Student: This site on CsrA, a translational regulator from Bacillaceae, mixes exposed strand backbone and hydrophobic side chains with arginines and lysines. How does a minibinder satisfy such different chemistry at once?

The target is: MLIVGREIGQSVIIGDDIKVTVLQIQYKLKVDIDAPKNIRISYEKQITPRINQLKKRAQIIGETIAIGEDIKVTILQTESGLLRYAIDAPKEISIYREELINNRSLHKHNCLPTF

The starting binder is: SEEEKESDRIIEDLLDIADKFNIDIWINDDGSIEVTFYEGIYTVLTFRLTPKGRVIIVVRRDSSRVRRALRELLRLARKFRKPVEVRFEPLENQ

Modelled complex:
């Protein structure tokens, strides 16, 4: 399991083409999922023991998101307003913060393509 | 098991230490735990609990926030009686 820290409006990239972002619209938080149309997205109410442990210090936003067959994402918000993405996925699936892609671009010549 | 309960307590303390940081936490199948602390896009501090129960902390940037986090990680290692090594490996272009 990977736990990724984010702020509202910042994104996590899963498997190159799945992007998850928490947006604030007025006084509500909304989970935005940008994924290929052929990927099934569903929601689960069941809380695992690991997620229940994380709840001691944070509130779950919405429900656990099941992406395809093998990826589950639970998003929590701490009292300070920071977000934690608890991601359970196979080891072969890449998971990273969106700005780390941009960091690779900053270390290359300006004439090279970006990610 | 007693090892799983200890791991859970370590993760809780890591989450408390990390509450004010932008972090990644890897909880691996071999029982290892890896934490990366960021300032912006840069790694400033790493913590690793090995499968054999050894703590390795790498300091990559010196700041008041990093020093405070390092103190908390050392206190955590002492609390759980883990042998600890601190390395100083600054990034060239921070």
């Amino acid at each position: 399991m990977l736990i990724v820290g984010r702020e509202i409006g910042q994104s996590v990239i899963i498997g190159d083409d799945i992007k998850v972002t928490v947006l604030q619209i007025q006084y509500k938080l909304k989970v935005d999922i940008d994924a290929p149309k052929n990927i099934r997205i569903s929601y689960e109410k069941q809380i695992t023991p690991r997620i229940n442990q994380l709840k001691k210090r944070a509130q779950i936003i919405g429900e656990t998101i099941a992406i395809g067959e093998d990826i589950k994402v639970t998003i929590l918000q701490t009292e300070s307003g920071l977000l934690r993405y608890a991601i359970d996925a196979p080891k072969e699936i890449s998971i990273y913060r969106e700005e780390l892609i941009n960091n690779r671009s900053l270390h290359k010549h300006n004439c090279l393509p970006t990610f | 098991s007693e090892e799983e309960k200890e791991s859970d307590r370590i993760i809780e303390d890591l989450l408390d230490i990390a509450d004010k940081f932008n972090i990644d936490i890897w909880i691996n199948d071999d029982g290892s735990i890896e934490v990366t602390f960021y300032e912006g896009i840069y790694t400033v501090l790493t913590f690793r609990l090995t499968p054999k129960g050894r703590v390795i902390i790498v300091v990559r940037r010196d700041s008041s926030r990093v020093r405070r986090a390092l103190r908390e990680l050392l206190r955590l290692a002492r609390k759980f009686r883990k042998p600890v090594e601190v390395r100083f490996e600054p990034l060239e272009n921070q």

Tutor: We can compare a series of mutants, each made from the best design so far and judged against it. All structures and outcomes here are computed predictions, not measurements.

Student: Is I41P an improvement or a regression?

Tutor: Neither; it is predicted to perform on par. Ile41, in a binder loop, rests against target Glu99. Proline makes no lasting contact, so that packing seems dispensable.

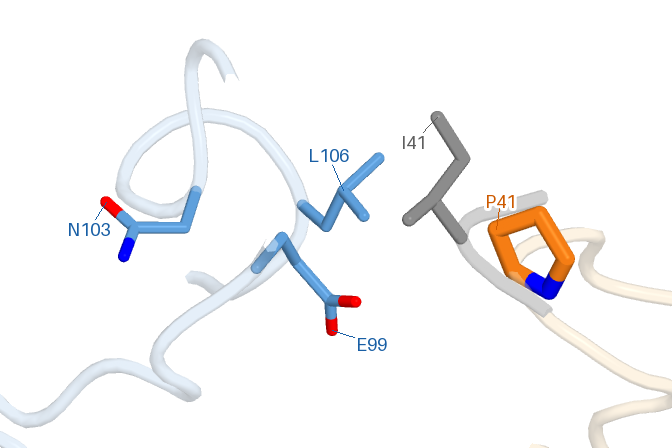
I41P, with the old side chain gray, the new one orange, and target Glu99, Asn103 and Leu106 blue. Dashes in these pictures mark polar contacts in a single prediction; the text counts only contacts that most of the models share.

Student: How do you rate D24I together with D29L?

Tutor: Most likely harmful to predicted binding. Asp24, on the binder's first strand, forms a salt bridge with target Arg97, while binder Asp29, in a loop, grazes target Lys91. The mutant cannot be placed reliably. Losing the bridge may matter, but neither edit is tested alone.

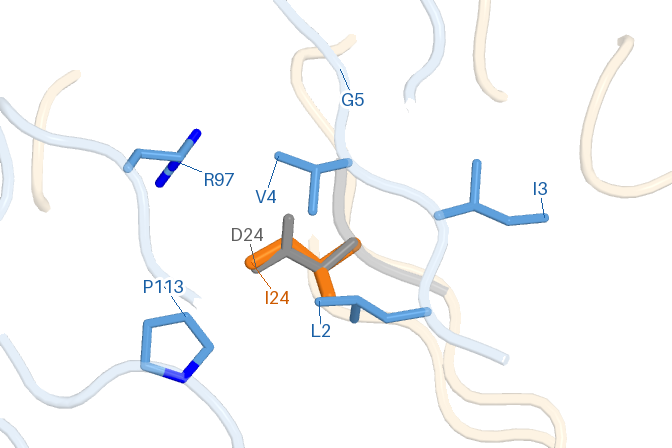
D24I, with target residues including Leu2, Val4 and Arg97.

Student: Would L15T bind less well?

Tutor: No, about as well, by prediction. Leu15, on the binder's first helix, lies against target Leu54. Threonine instead has a backbone hydrogen bond with target Arg84. The binder shifts, and its Glu12 loses target Gln53 and Lys56.

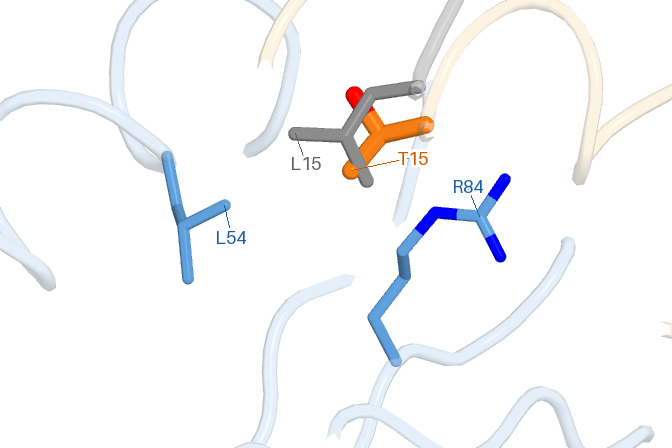
L15T, with target Leu54 and Arg84.

Student: True or false: I11N weakens binding.

Tutor: False; predicted binding barely shifts. Asparagine keeps this helix position's packing against target Gln53 and adds a hydrogen bond to it. Elsewhere, the binder gains packing with target Ile3 and Leu100 but loses its salt bridge to Arg50.

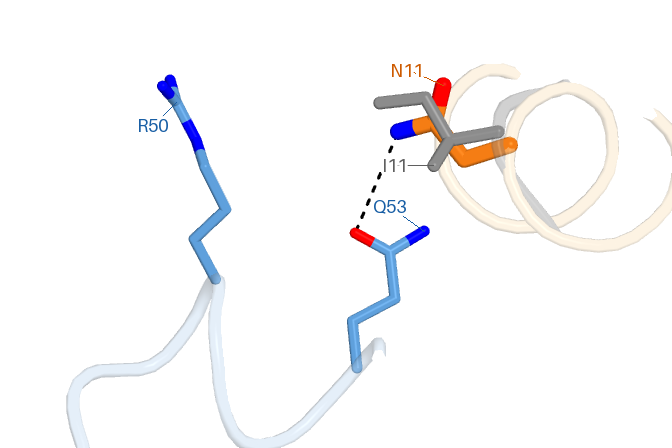
I11N, with target Arg50 and Gln53.

Student: Suppose L15A were present. Would the binder be poorer?

Tutor: No, it is expected to be about as good. Like threonine, alanine trades target Leu54 for a backbone hydrogen bond with target Arg84, suggesting that leucine's bulk is not essential.

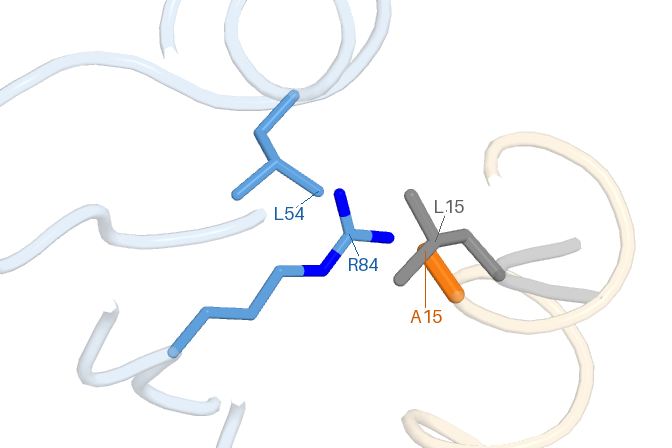
L15A, with target Leu54 and Arg84.

Student: Does D19R improve binding or set it back?

Tutor: Neither, in the prediction. Asp19, on the binder's helix, pairs with target Arg84, which arginine only brushes. New hydrogen bonds from binder Asn22 and Ile23 to target Arg97 may offset the lost salt bridge.

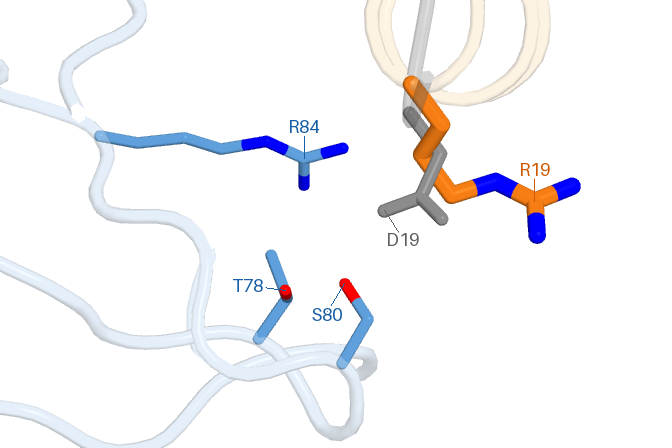
D19R, with target Thr78, Ser80 and Arg84.

Student: How would you rate I11T?

Tutor: Most likely neutral for modelled binding. The smaller threonine leaves target Gln53 and hardly reaches target Ile3. The binder shifts, losing contacts with target Leu54 and Lys56 while gaining others with Arg97 and Leu100.

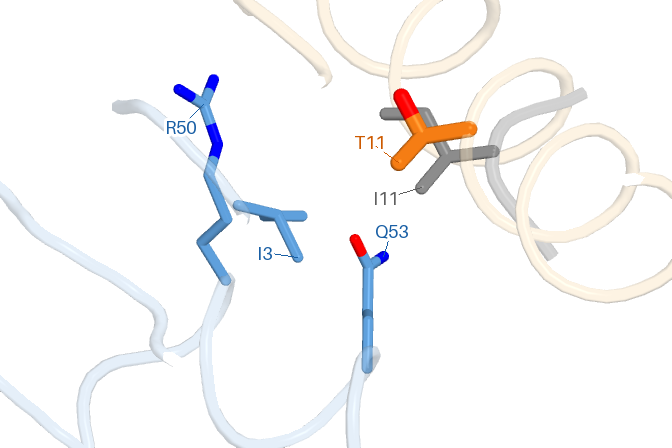
I11T, with target Ile3, Arg50 and Gln53.

Student: Would L15D bind less well?

Tutor: Yes, less well, by prediction. Aspartate gives up target Leu54 for a salt bridge with target Arg84. Alanine and threonine lose that packing harmlessly, so the likelier cost is putting a charge in partly hydrophobic surroundings. The starting binder remains the best design so far.

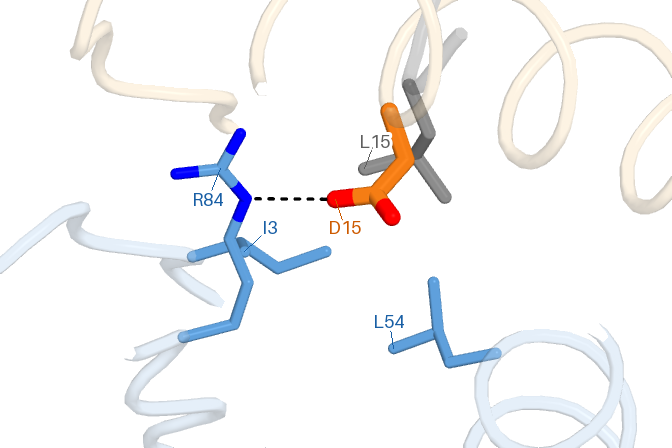
L15D, with target Ile3, Leu54 and Arg84.

Student: True or false: E12D makes a weaker binder.

Tutor: False; it is predicted to be stronger, and the edit is carried forward. Glu12, on the binder's helix, touches target Gln53 and pairs with Lys56. Aspartate keeps both contacts, hydrogen-bonds to Gln53, and engages target Arg57 through packing, a salt bridge and a backbone hydrogen bond. Being one carbon shorter apparently places the same charge better.

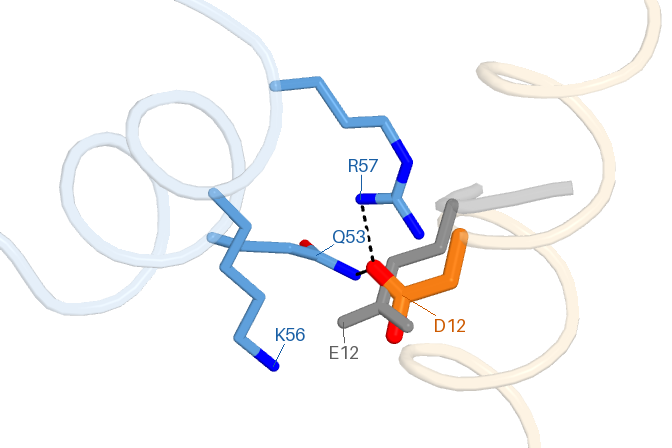
E12D, with target Gln53, Lys56 and Arg57.

Student: Suppose we add L15W. Is the binder poorer?

Tutor: Yes, poorer, as modelled. Binder Leu15 now contacts target Leu54 and Arg57; tryptophan contacts Ile3, Leu54 and Arg84. Binder Asp12 loses its bonds to Arg57, and binder Ile11 leaves target Gln53, so the large ring may displace its neighbours.

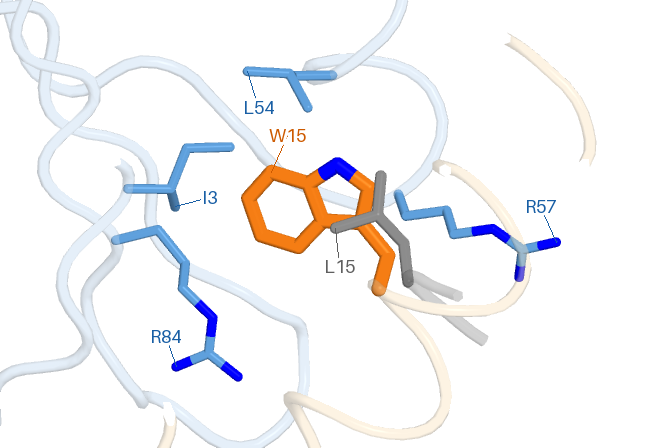
L15W, with target Ile3, Leu54, Arg57 and Arg84.

Student: Is I11H an improvement or a regression?

Tutor: A large predicted regression. Isoleucine sits against target Gln53, whereas the histidine mutant has no dependable placement, so contacts cannot explain the result. Since asparagine and threonine are tolerated in the starting binder, the ring may fit poorly.

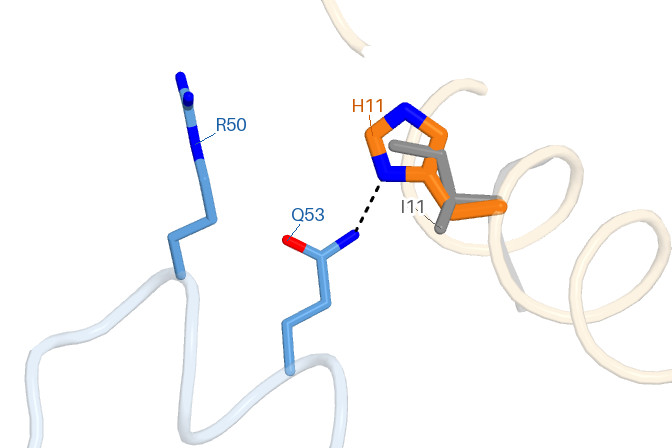
I11H, with target Arg50 and Gln53.

Student: How does I27V rate?

Tutor: Neutral, most likely, for computed binding. On the binder's first strand, valine loses isoleucine's packing against target Arg50 but keeps the backbone hydrogen bond with target Met1, which may matter more.

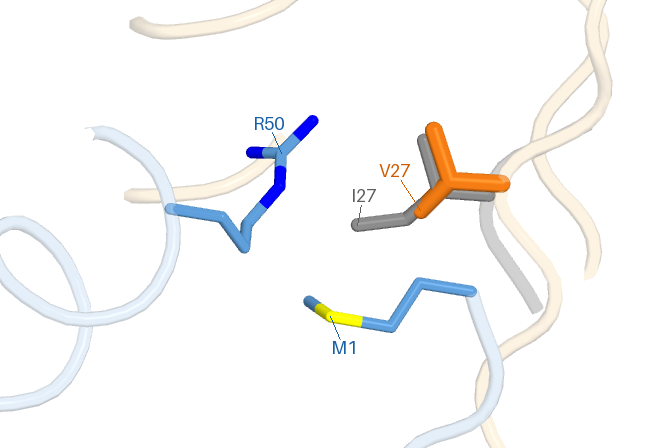
I27V, with target Met1 and Arg50.

Student: Would A18K with E92P bind less well?

Tutor: No, it is predicted to bind better, and both edits stay. Ala18, on the binder's helix, has a backbone hydrogen bond with target Arg84; lysine instead lies against target Ile3. Binder loop position 92 has no lasting contact either way.

The binder shifts, gaining salt bridges from its Asp16 to target Lys56 and from its Asp19 to target Arg57 and Arg84, while its Asp12 loses some contacts. Neither edit can take sole credit.

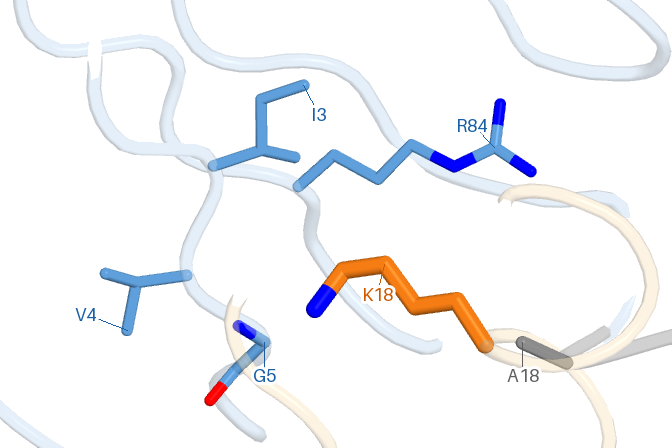
A18K, with target Ile3, Val4, Gly5 and Arg84.

Student: True or false: K18I weakens binding.

Tutor: True, predicted binding weakens. Isoleucine leans on target Arg84 instead of Ile3, and binder Asp19 loses its bridge to target Arg57, although a backbone bond to target Gly5 returns. Lysine's long, flexible chain seems to suit this spot better than a branched hydrophobe.

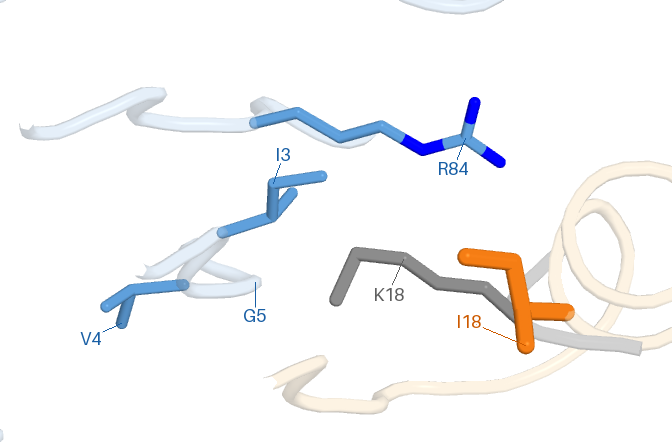
K18I, with target Ile3, Val4, Gly5 and Arg84.

Student: Suppose I23P were present. Would the binder be poorer?

Tutor: No, it is predicted to be far better, and becomes the best design so far. Both residues only skim target Ile3 and Arg97 from the loop before the binder's first strand. However, binder Lys18 gains a hydrogen bond to the backbone of target Ile3. Binder Asp12 and Leu15 engage target Lys56, though Asp12 loses its hydrogen bond to target Gln53. Proline restricts the backbone, so it may help by holding helix and strand in place.

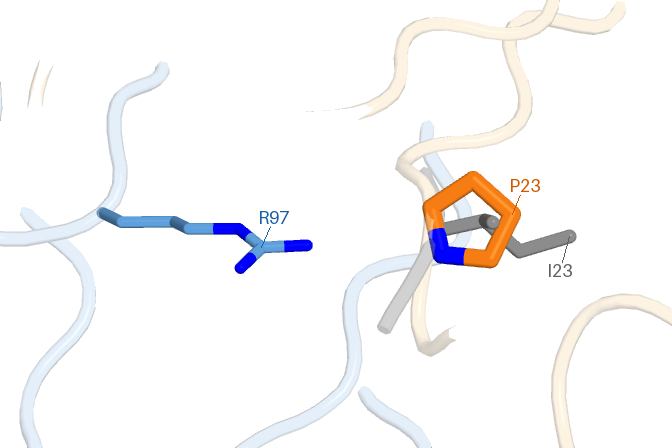
I23P, with target Arg97.

Student: Is D8Y an improvement or a regression?

Tutor: Neither; predicted binding is on par, so Asp8 stays on the binder's helix. Tyrosine loses the salt bridge to target Arg50 but lies against target Pro49, Arg50 and Gln53, keeping the backbone bond to Gln53. Packing may compensate for the charge pair.

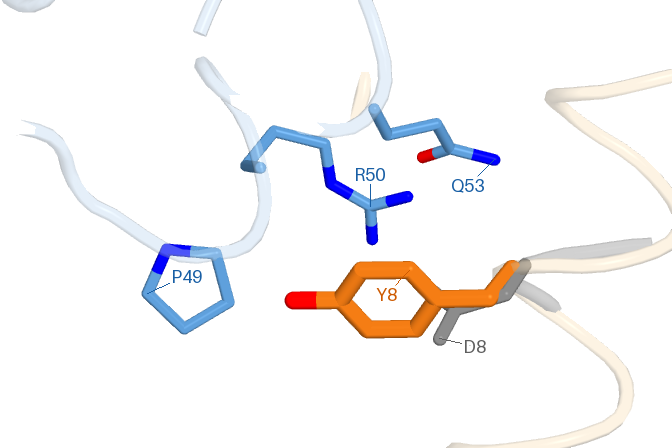
D8Y, with target Pro49, Arg50 and Gln53.

Student: Which design is best overall?

Tutor: The one carrying E12D, A18K, I23P and E92P. It is predicted to bind far better than the start, with a confidently modelled interface.

Its sequence is: SEEEKESDRIIDDLLDIKDKFNPDIWINDDGSIEVTFYEGIYTVLTFRLTPKGRVIIVVRRDSSRVRRALRELLRLARKFRKPVEVRFEPLPNQ

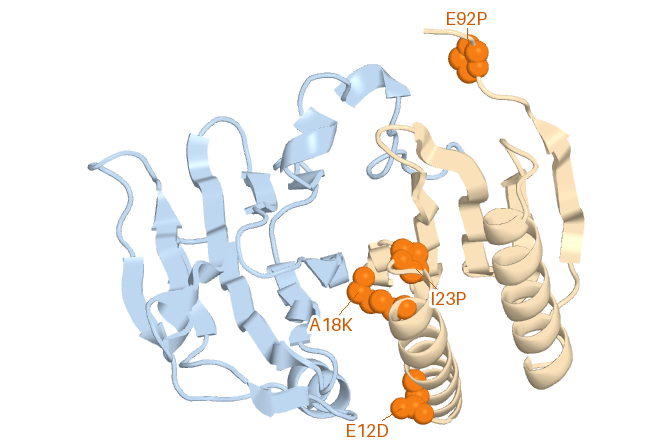
The final complex, with the target pale blue, the binder pale orange, and side chains that differ from the start as orange spheres.

Student: What does this target want from a binder?

Tutor: The predictions favor an acidic helix face, with binder Asp8, Asp12, Asp16 and Asp19 meeting the target's Arg50, Lys56, Arg57 and Arg84. Aspartate beats glutamate at 12, while 8 and 19 tolerate a replacement. They also favor lysine at 18, reaching target Ile3, and proline at 23.

Along the binder's strand, Ile25 and Ile27 pair with the backbone of target Ile3 and Met1, and Asp24 bridges to target Arg97. Binder Trp26 and Tyr38 add aromatic packing against target Leu2 and Leu100 respectively, though neither is varied.

The predictions disfavor histidine at binder position 11, aspartate or tryptophan at 15, isoleucine at 18, and making 24 and 29 hydrophobic together.